# Design review: a minibinder against YabA

The target was the replication initiation control protein YabA from Bacillales.

Target sequence: MDKQEMLNRVVRMEERIGELYEELSALKQQIVELIEENTRLKMENQSLREWKDRSQGQGTIPGEEEEKKVSPPETGAKGGVDHLLQLYQEGFHICNVHYGQMRPEGDCLFCLAFLNKSSAD

Starting binder sequence: SWRRPFRRYRRNFYRINRILFAGASPKLKEEAYRVMDKKLEAYEAKFEALAGSSEAKMMMLMMEMNEDMADVQMEYLKKAQ

Folding the sequences together gives this model.
């Protein structure tokens, strides 16, 4: 095999690796989108179940106005932080700067700062 | 220039907010987003005023914005609990 054939093979291999990298990146982005939608649906489902339980089983606290409507309860944002932590553990950025991108290696200082703020009292 | 990175930041910011505040009351979300929109508009004006200045000044403003907006996210996260 001469030098030109070896160089041509290297170029072709680099192109194939690049194509695979792009396909992998697209799949990972699709996974992020599915996790986001799954998270949203789980939170909506939990809120509706809690609203249903309140409507059927708890009744009005004595002294509250009769015109108050029972509405779907809103859950707090605790679940949102846990879901962002799940995305981070799966190798994605969760900071405002890089959201939706994979972390190349290790931790991101912006993501860690965000998580630290979310855990502070 | 600065407009594309700013639009990207704004997009990421609200994508994260949809997760963070998915369980928050509509009233809290409305208040939070109103405050956050106003702050982002103010930062957009600051970037416009700094257009053409040094890269270091533009980067410092971006870092200031990110810290401020993250603090606002935490403020409303506490209110949602």
């Amino acid at each position: 095999m001469d030098k030109q054939e070896m160089l041509n093979r290297v170029v072709r291999m680099e192109e194939r690796i690049g194509e695979l990298y792009e396909e992998l990146s697209a799949l990972k982005q699709q996974i992020v989108e599915l996790i986001e939608e799954n998270t949203r649906l789980k939170m909506e489902n939990q809120s509706l179940r809690e609203w249903k339980d309140r409507s059927q089983g708890q009744g009005t606290i004595p002294g509250e106005e009769e015109e108050k409507k029972v509405s779907p309860p809103e859950t707090g944002a605790k679940g949102g932080v846990d879901h962002l932590l799940q995305l981070y553990q799966e190798g994605f950025h969760i900071c405002n700067v890089h959201y939706g991108q994979m972390r190349p290696e290790g931790d991101c200082l912006f993501c860690l700062a965000f998580l630290n703020k979310s855990s502070a009292d | 220039s600065w407009r594309r990175p700013f639009r990207r930041y704004r997009r990421n910011f609200y994508r994260i907010n949809r997760i963070l505040f998915a369980g928050a009351s509509p009233k809290l979300k409305e208040e939070a987003y109103r405050v956050m929109d106003k702050k982002l508009e103010a930062y957009e004006a600051k970037f416009e005023a700094l257009a053409g200045s040094s890269e270091a000044k533009m980067m410092m403003l971006m870092m200031e914005m990110n810290e401020d907006m993250a603090d606002v996210q935490m403020e409303y996260l506490k209110k949602a609990q």

All structures and outcomes here were computed predictions, and none was confirmed by experiment.

## 1. Glutamate 67 to leucine

In helix 3 of the starting binder, Glu67 formed a salt bridge with target Lys117. Mutating it to leucine reduced predicted binding. The variant could not be placed reliably on the target, so the cause was uncertain, although leucine offered no charge to pair with the lysine.

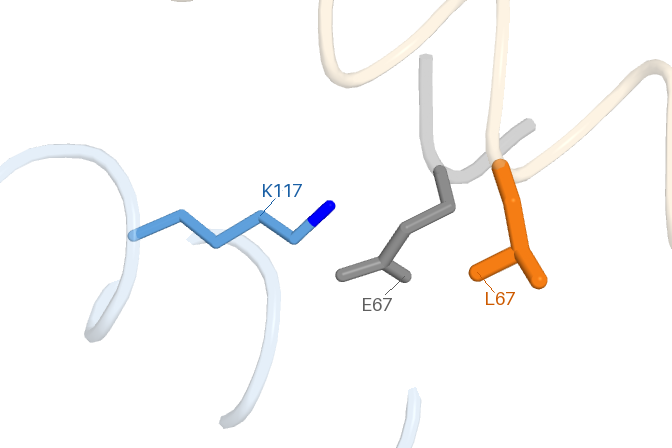
Glutamate 67 to leucine beside target Lys117, with the old side chain in gray, the new one in orange and the target in blue. In every panel, a dashed line is a polar contact in that particular model; the description keeps to bonds found in a majority of the models.

## 2. Asparagine 12 to lysine, leucine 20 to alanine, alanine 70 to histidine

In binder helix 1, Asn12 hydrogen-bonded to the target backbone at Asn96 and Val97, while Leu20 lay against target Val81 and Leu84. Ala70, in helix 3, touched target Lys117. The variant was a far poorer predicted binder than the start, with no dependable bound arrangement. Lost hydrogen bonds, lost hydrophobic bulk or crowding could each have contributed.

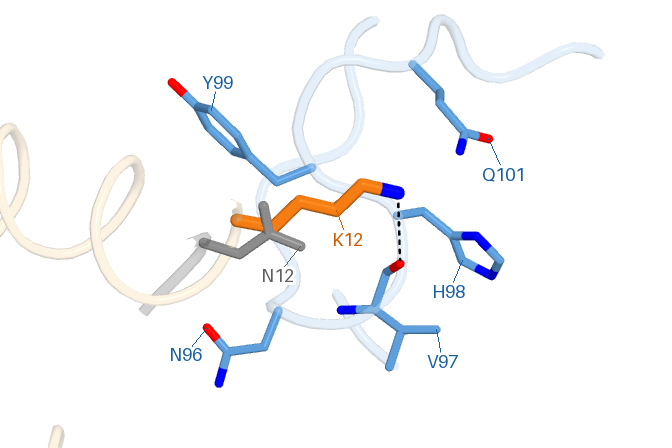
Asparagine 12 to lysine, with target Asn96, Val97 and Tyr99.

## 3. Isoleucine 16 to phenylalanine, alanine 22 to methionine, asparagine 66 to phenylalanine

The binder's Ile16, in helix 1, met target Cys95, Asn96 and Tyr99. Its loop residue Ala22 touched target Met43, and Asn66 in helix 3 grazed target Asn96, Val97 and Phe110. Predicted binding was greatly reduced. Three larger side chains may have overfilled the interface, but there was no reliable complex to inspect.

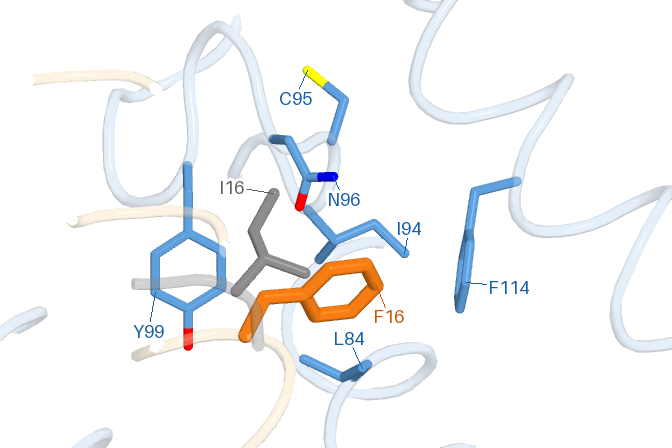
Isoleucine 16 to phenylalanine among target Leu84, Cys95, Asn96 and Tyr99.

## 4. Isoleucine 19 to methionine, asparagine 66 to leucine, aspartate 71 to alanine

Binder Ile19, in helix 1, rested on target Glu36, Gly80 and Leu84. In helix 3, Asn66 made only glancing contact, and Asp71 formed a salt bridge with target Lys117. Together the mutations gave a much poorer predicted binder, whose position on the target was uncertain. Removing the aspartate's charge was one plausible cause, though it was not tested alone.

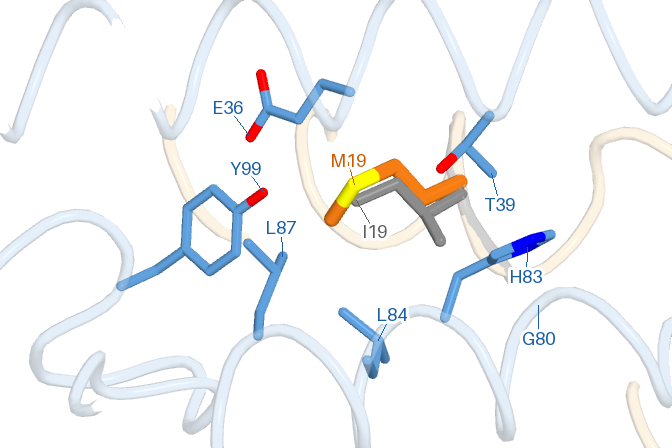
Isoleucine 19 to methionine, overlaid on the earlier design's pose, with target Glu36, Gly80 and Leu84.

## 5. Serine 25 to asparagine

Ser25, in the loop after binder helix 1, leaned on target Glu74. With asparagine there, predicted binding was essentially unchanged, and the starting design was kept. Asn25 only brushed that glutamate, while binder Lys78 gained a contact with target Asp121. The loop contact probably mattered little.

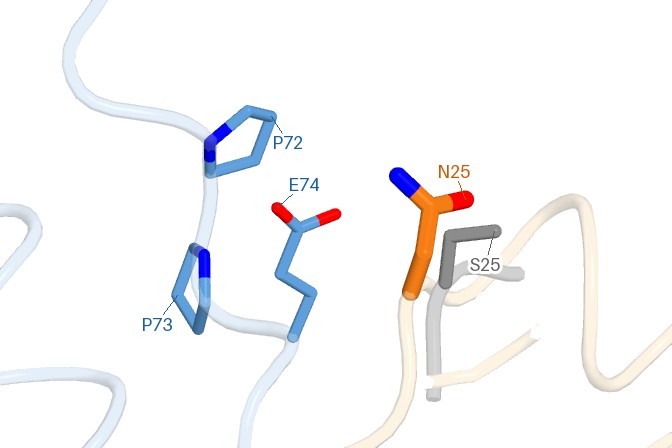
Serine 25 to asparagine near target Pro72, Pro73 and Glu74.

## 6. Alanine 70 to proline

Binder Ala70 touched target Lys117 from helix 3. Proline improved predicted binding, and this variant became the best design so far. Pro70 kept that contact and also reached target Phe114. Elsewhere, binder Tyr9 gained a hydrogen bond to target Asn96, and binder Gln73 lost contact with target Phe114. Proline often strains a helix, but here its compact nonpolar ring may have suited the neighboring aromatic surface.

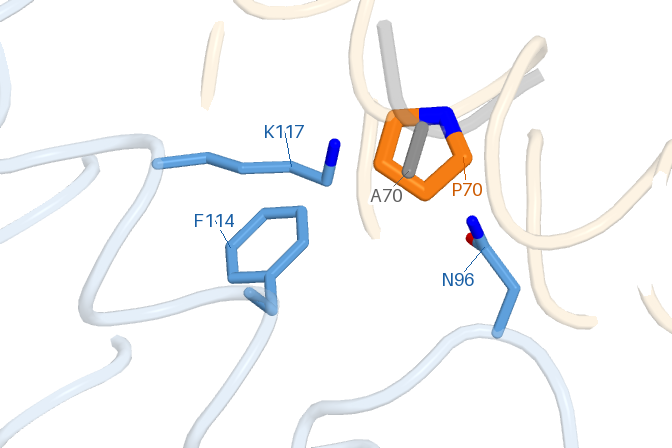
Alanine 70 to proline, with target Asn96, Phe114 and Lys117.

## 7. Aspartate 37 to glutamate, leucine 40 to phenylalanine, leucine 77 to alanine

Asp37 and Leu40, in binder helix 2, had no persistent target contacts, whereas Leu77 in helix 3 touched the target's Ala77. The variant was a better predicted binder, and all three mutations were carried forward with Pro70.

None of the new side chains consistently met the target. Binder Ile16 gained contact with target Leu84 and binder Gln73 returned to target Phe114, while binder Asn12 lost its bond to the target's Val97 backbone. The helices may have settled differently, but no single mutation could be credited.

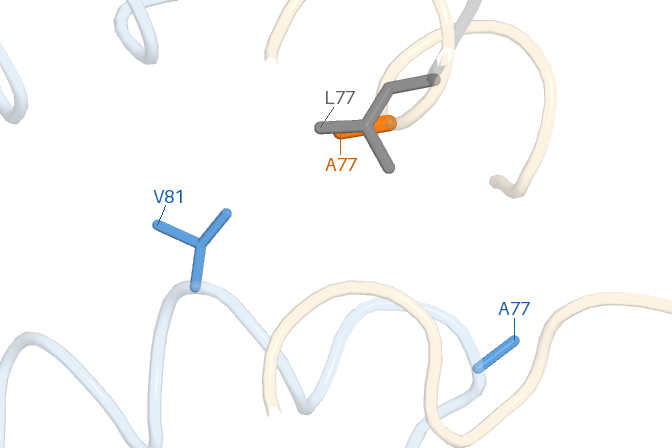
Leucine 77 to alanine on the binder, opposite target Ala77 and Val81.

## 8. Tyrosine 9 to threonine, asparagine 66 to glutamine

Tyr9, in binder helix 1, hydrogen-bonded to target Asn96 and lay over both it and Val97, which binder Asn66 also grazed. Predicted binding was reduced relative to the best design so far. Both new residues made only faint contact, and binder Gln73 lost its hold on target Asn96 and Phe114. Threonine was probably too short to replace the tyrosine, though the glutamine may have contributed.

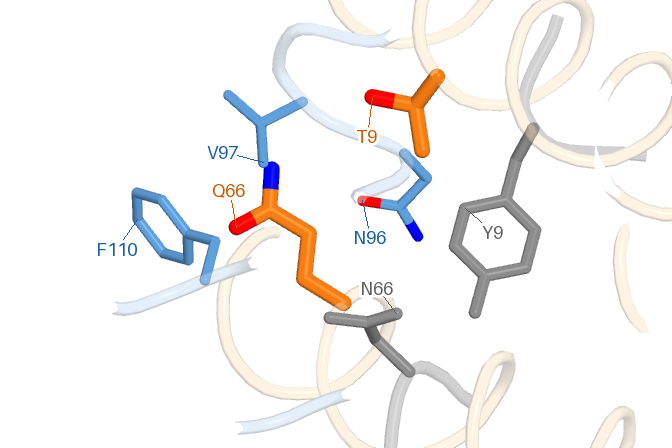
Tyrosine 9 to threonine and asparagine 66 to glutamine, with target Asn96, Val97 and Phe110.

## 9. Lysine 29 to glutamine, methionine 60 to glutamate

Neither Lys29 in binder helix 2 nor Met60 in helix 3 made lasting contact with the target. Mutating both improved predicted binding, giving a new best design so far. The new residues also stayed off the interface, although binder Lys78 gained a salt bridge with target Asp121. The binder's more negative net charge may have played a part, but the contacts did not clearly explain the gain.

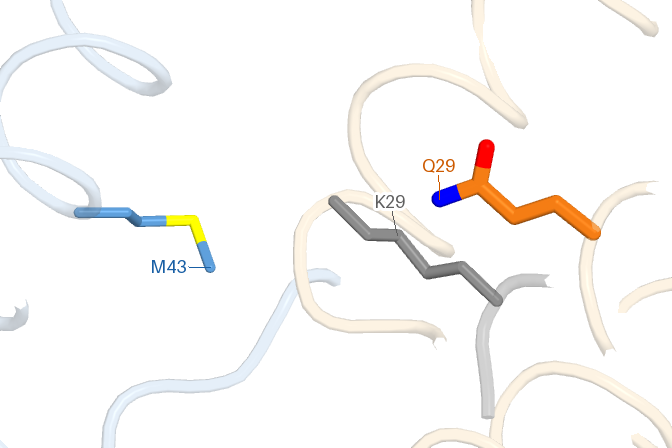
Lysine 29 to glutamine, shown with target Met43.

## 10. Isoleucine 16 to proline

By now binder Ile16 sat among target Leu84, Cys95, Asn96, Tyr99 and Phe114. Proline at this position sharply reduced predicted binding. Of those target partners, it kept only Leu84 and Tyr99, and a regained salt bridge from binder Glu67 to target Lys117 did not compensate. Proline likely underfilled this largely hydrophobic pocket and may also have distorted helix 1.

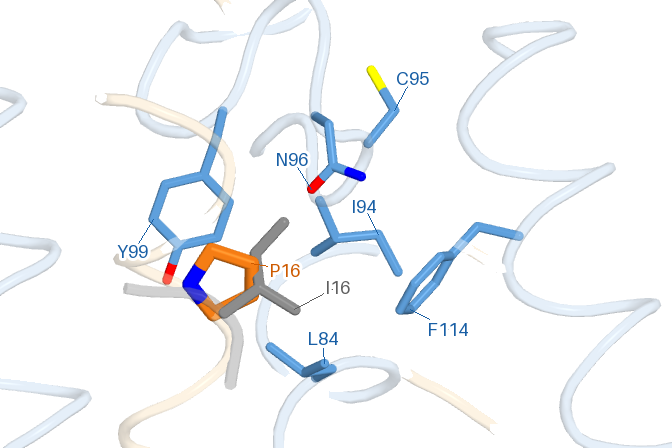
Isoleucine 16 to proline among target Leu84, Cys95, Asn96, Tyr99 and Phe114.

## 11. Tyrosine 9 to methionine, asparagine 66 to serine, glutamate 67 to lysine

Binder Tyr9 engaged target Asn96 and Val97, binder Asn66 skirted them, and binder Glu67 now only grazed target Lys117. This combination was a far poorer predicted binder. Met9 touched target Val97 but made no hydrogen bond, and Ser66 and Lys67 stayed marginal. Binder Phe13 and Gln73 also lost their contacts with target Asn96. A loosened network around that asparagine was a likely cause, perhaps compounded by repulsion between the two lysines.

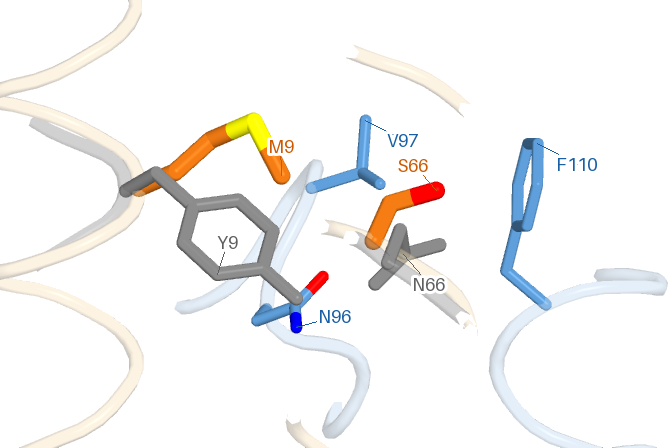
Tyrosine 9 to methionine and asparagine 66 to serine, with target Asn96, Val97 and Phe110.

## 12. Lysine 78 to histidine

Near the end of binder helix 3, Lys78 hydrogen-bonded to the backbone of target Ala120 and paired with target Asp121. Histidine left predicted binding about the same and was not adopted. Both interactions disappeared, suggesting that these links to the target's presumably flexible tail added little, and that the salt bridge was unlikely to explain variant 9.

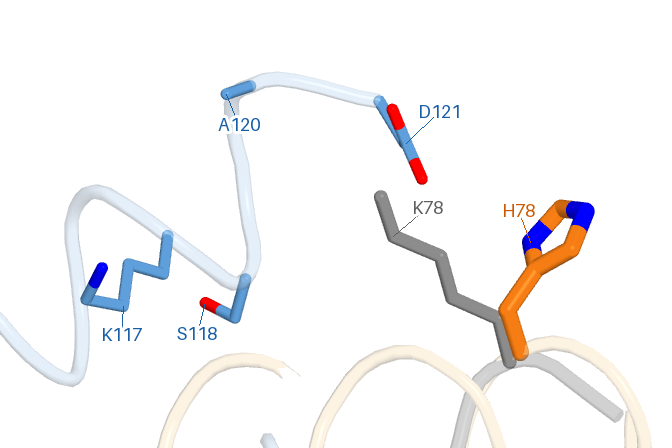
Lysine 78 to histidine near target Ala120 and Asp121.

## 13. Arginine 18 to isoleucine, asparagine 66 to leucine, methionine 74 to glutamine

Arg18 in binder helix 1 had no stable target partner, and binder Asn66 was peripheral. Met74 in helix 3 lay across target Phe114, Lys117 and Ser118. The three mutations reduced predicted binding.

Ile18 reached target Arg40, Leu66 met target Val97, and Gln74 kept the methionine's partners while adding a hydrogen bond to the target's Phe114 backbone. Binder Pro70, however, lost contact with that phenylalanine. A polar amide may have suited the aromatic patch less well than methionine, although its effect was not isolated.

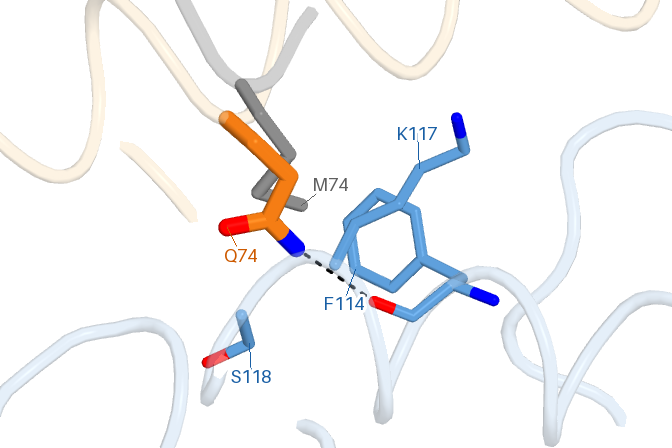
Methionine 74 to glutamine against target Phe114, Lys117 and Ser118.

## 14. Leucine 20 to tyrosine

Binder Leu20 nestled against Val81 and Leu84 on a target helix. Tyrosine made the design a much poorer predicted binder. It kept both partners and extended to target Ser118, so lost contacts did not explain the result. The larger, rigid ring and its hydroxyl may have fitted badly in a space suited to leucine.

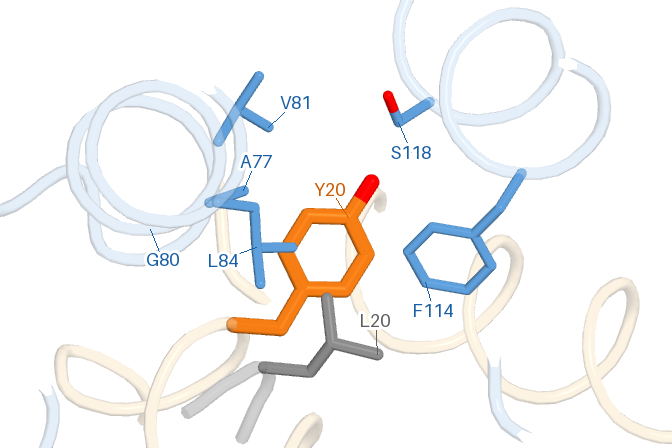
Leucine 20 to tyrosine, with target Val81, Leu84 and Ser118.

## 15. Isoleucine 16 to phenylalanine, arginine 18 to valine, aspartate 71 to glutamate

On the binder, Ile16 occupied the pocket by target Leu84 and Tyr99, Arg18 lacked a regular partner, and Asp71 paired with target Lys117. Predicted binding was reduced in this variant. Glu71 preserved the salt bridge, and Val18 skimmed target Glu36 and Arg40. Phe16 gained target Ile94 but lost Asn96. Nearby, binder Asn12 and Ile19 stopped packing against target Asn96 and Leu84, respectively, hinting that the ring had displaced its neighbors.

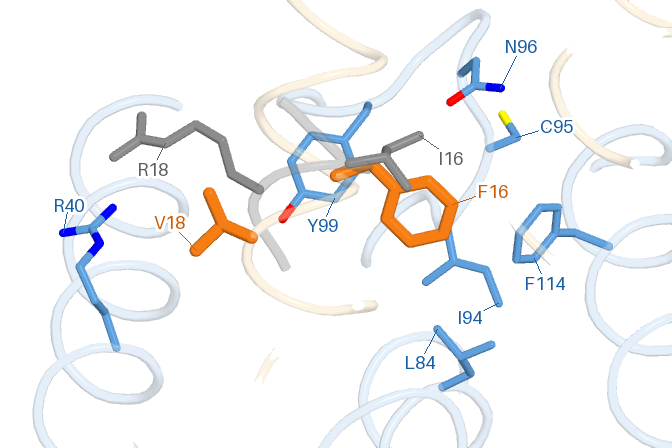
Isoleucine 16 to phenylalanine and arginine 18 to valine, with target Arg40, Leu84, Ile94 and Tyr99.

## 16. Leucine 20 to glutamate, glutamine 73 to lysine

Binder Leu20 covered target Val81 and Leu84, while Gln73 in helix 3 hydrogen-bonded to target Asn96 and touched Phe114. A large reduction in predicted binding followed, and no trustworthy complex emerged. Placing charges against nonpolar target residues was probably costly, though either mutation could have been responsible.

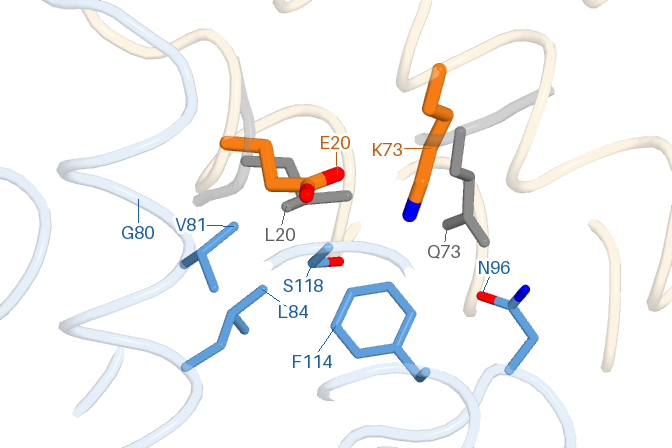
Leucine 20 to glutamate and glutamine 73 to lysine, with target Val81, Leu84, Asn96 and Phe114.

## 17. Phenylalanine 13 to valine, isoleucine 16 to threonine

In binder helix 1, Phe13 rested on target Asn96, and Ile16 filled the adjoining pocket. The variant was a poorer predicted binder than the best design so far. Val13 still touched target Asn96, and Thr16 hydrogen-bonded to it. The threonine kept target Leu84 and Phe114 but lost Cys95 and Tyr99, so the new bond apparently did not repay the loss of hydrophobic bulk.

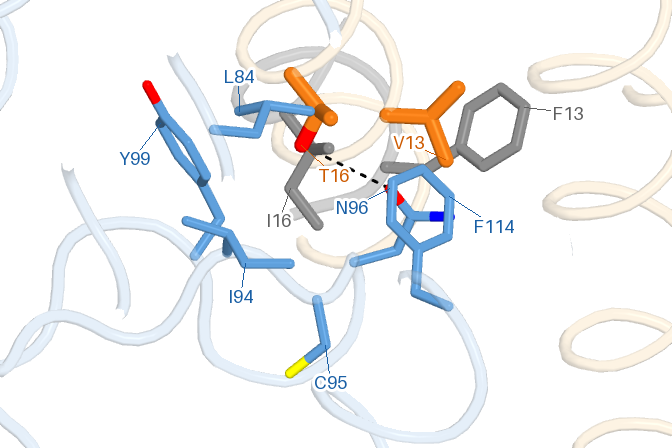
Isoleucine 16 to threonine and phenylalanine 13 to valine, with target Leu84, Cys95, Asn96 and Tyr99.

## The best design

Variant 9 was the best overall, a far better predicted binder than the start, with a confidently modelled interface. It carried lysine 29 to glutamine, aspartate 37 to glutamate, leucine 40 to phenylalanine, methionine 60 to glutamate, alanine 70 to proline and leucine 77 to alanine.

Final binder sequence: SWRRPFRRYRRNFYRINRILFAGASPKLQEEAYRVMEKKFEAYEAKFEALAGSSEAKMMELMMEMNEDMPDVQMEYAKKAQ

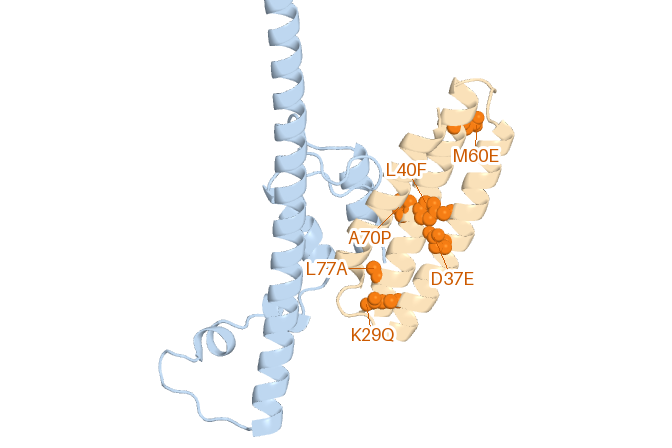
The final complex, with the target in pale blue, the binder in pale orange and side chains that differ from the start as orange spheres.

## What the predictions favored against YabA

The predictions favored medium-sized aliphatic side chains on binder helix 1. Ile16, Ile19 and Leu20 surrounded target Leu84, with Ile16 also reaching target Tyr99 and Phe114. On helix 3, nonpolar Pro70 and Met74 covered target Phe114 and Lys117, and proline 70 was the only mutation shown to help on its own.

Beside this core, the favored design hydrogen-bonded to target Asn96 through binder Tyr9, Asn12 and Gln73. It also paired binder Arg15 with target Glu36 and binder Asp71 with target Lys117, though neither bridge was tested alone. Binder positions 25 and 78 tolerated the mutations tried, and two gains came from sets of new residues lying off the interface.

The predictions argued most directly against proline at binder position 16, tyrosine at 20 and, less strongly, leucine at 67. Combined variants also cautioned against aromatic or polar residues at 16, small or charged ones at 20, and replacing Tyr9. Extra contacts did not ensure better predicted binding, and preserving the hydrophobic fit and the network around target Asn96 appeared to matter more.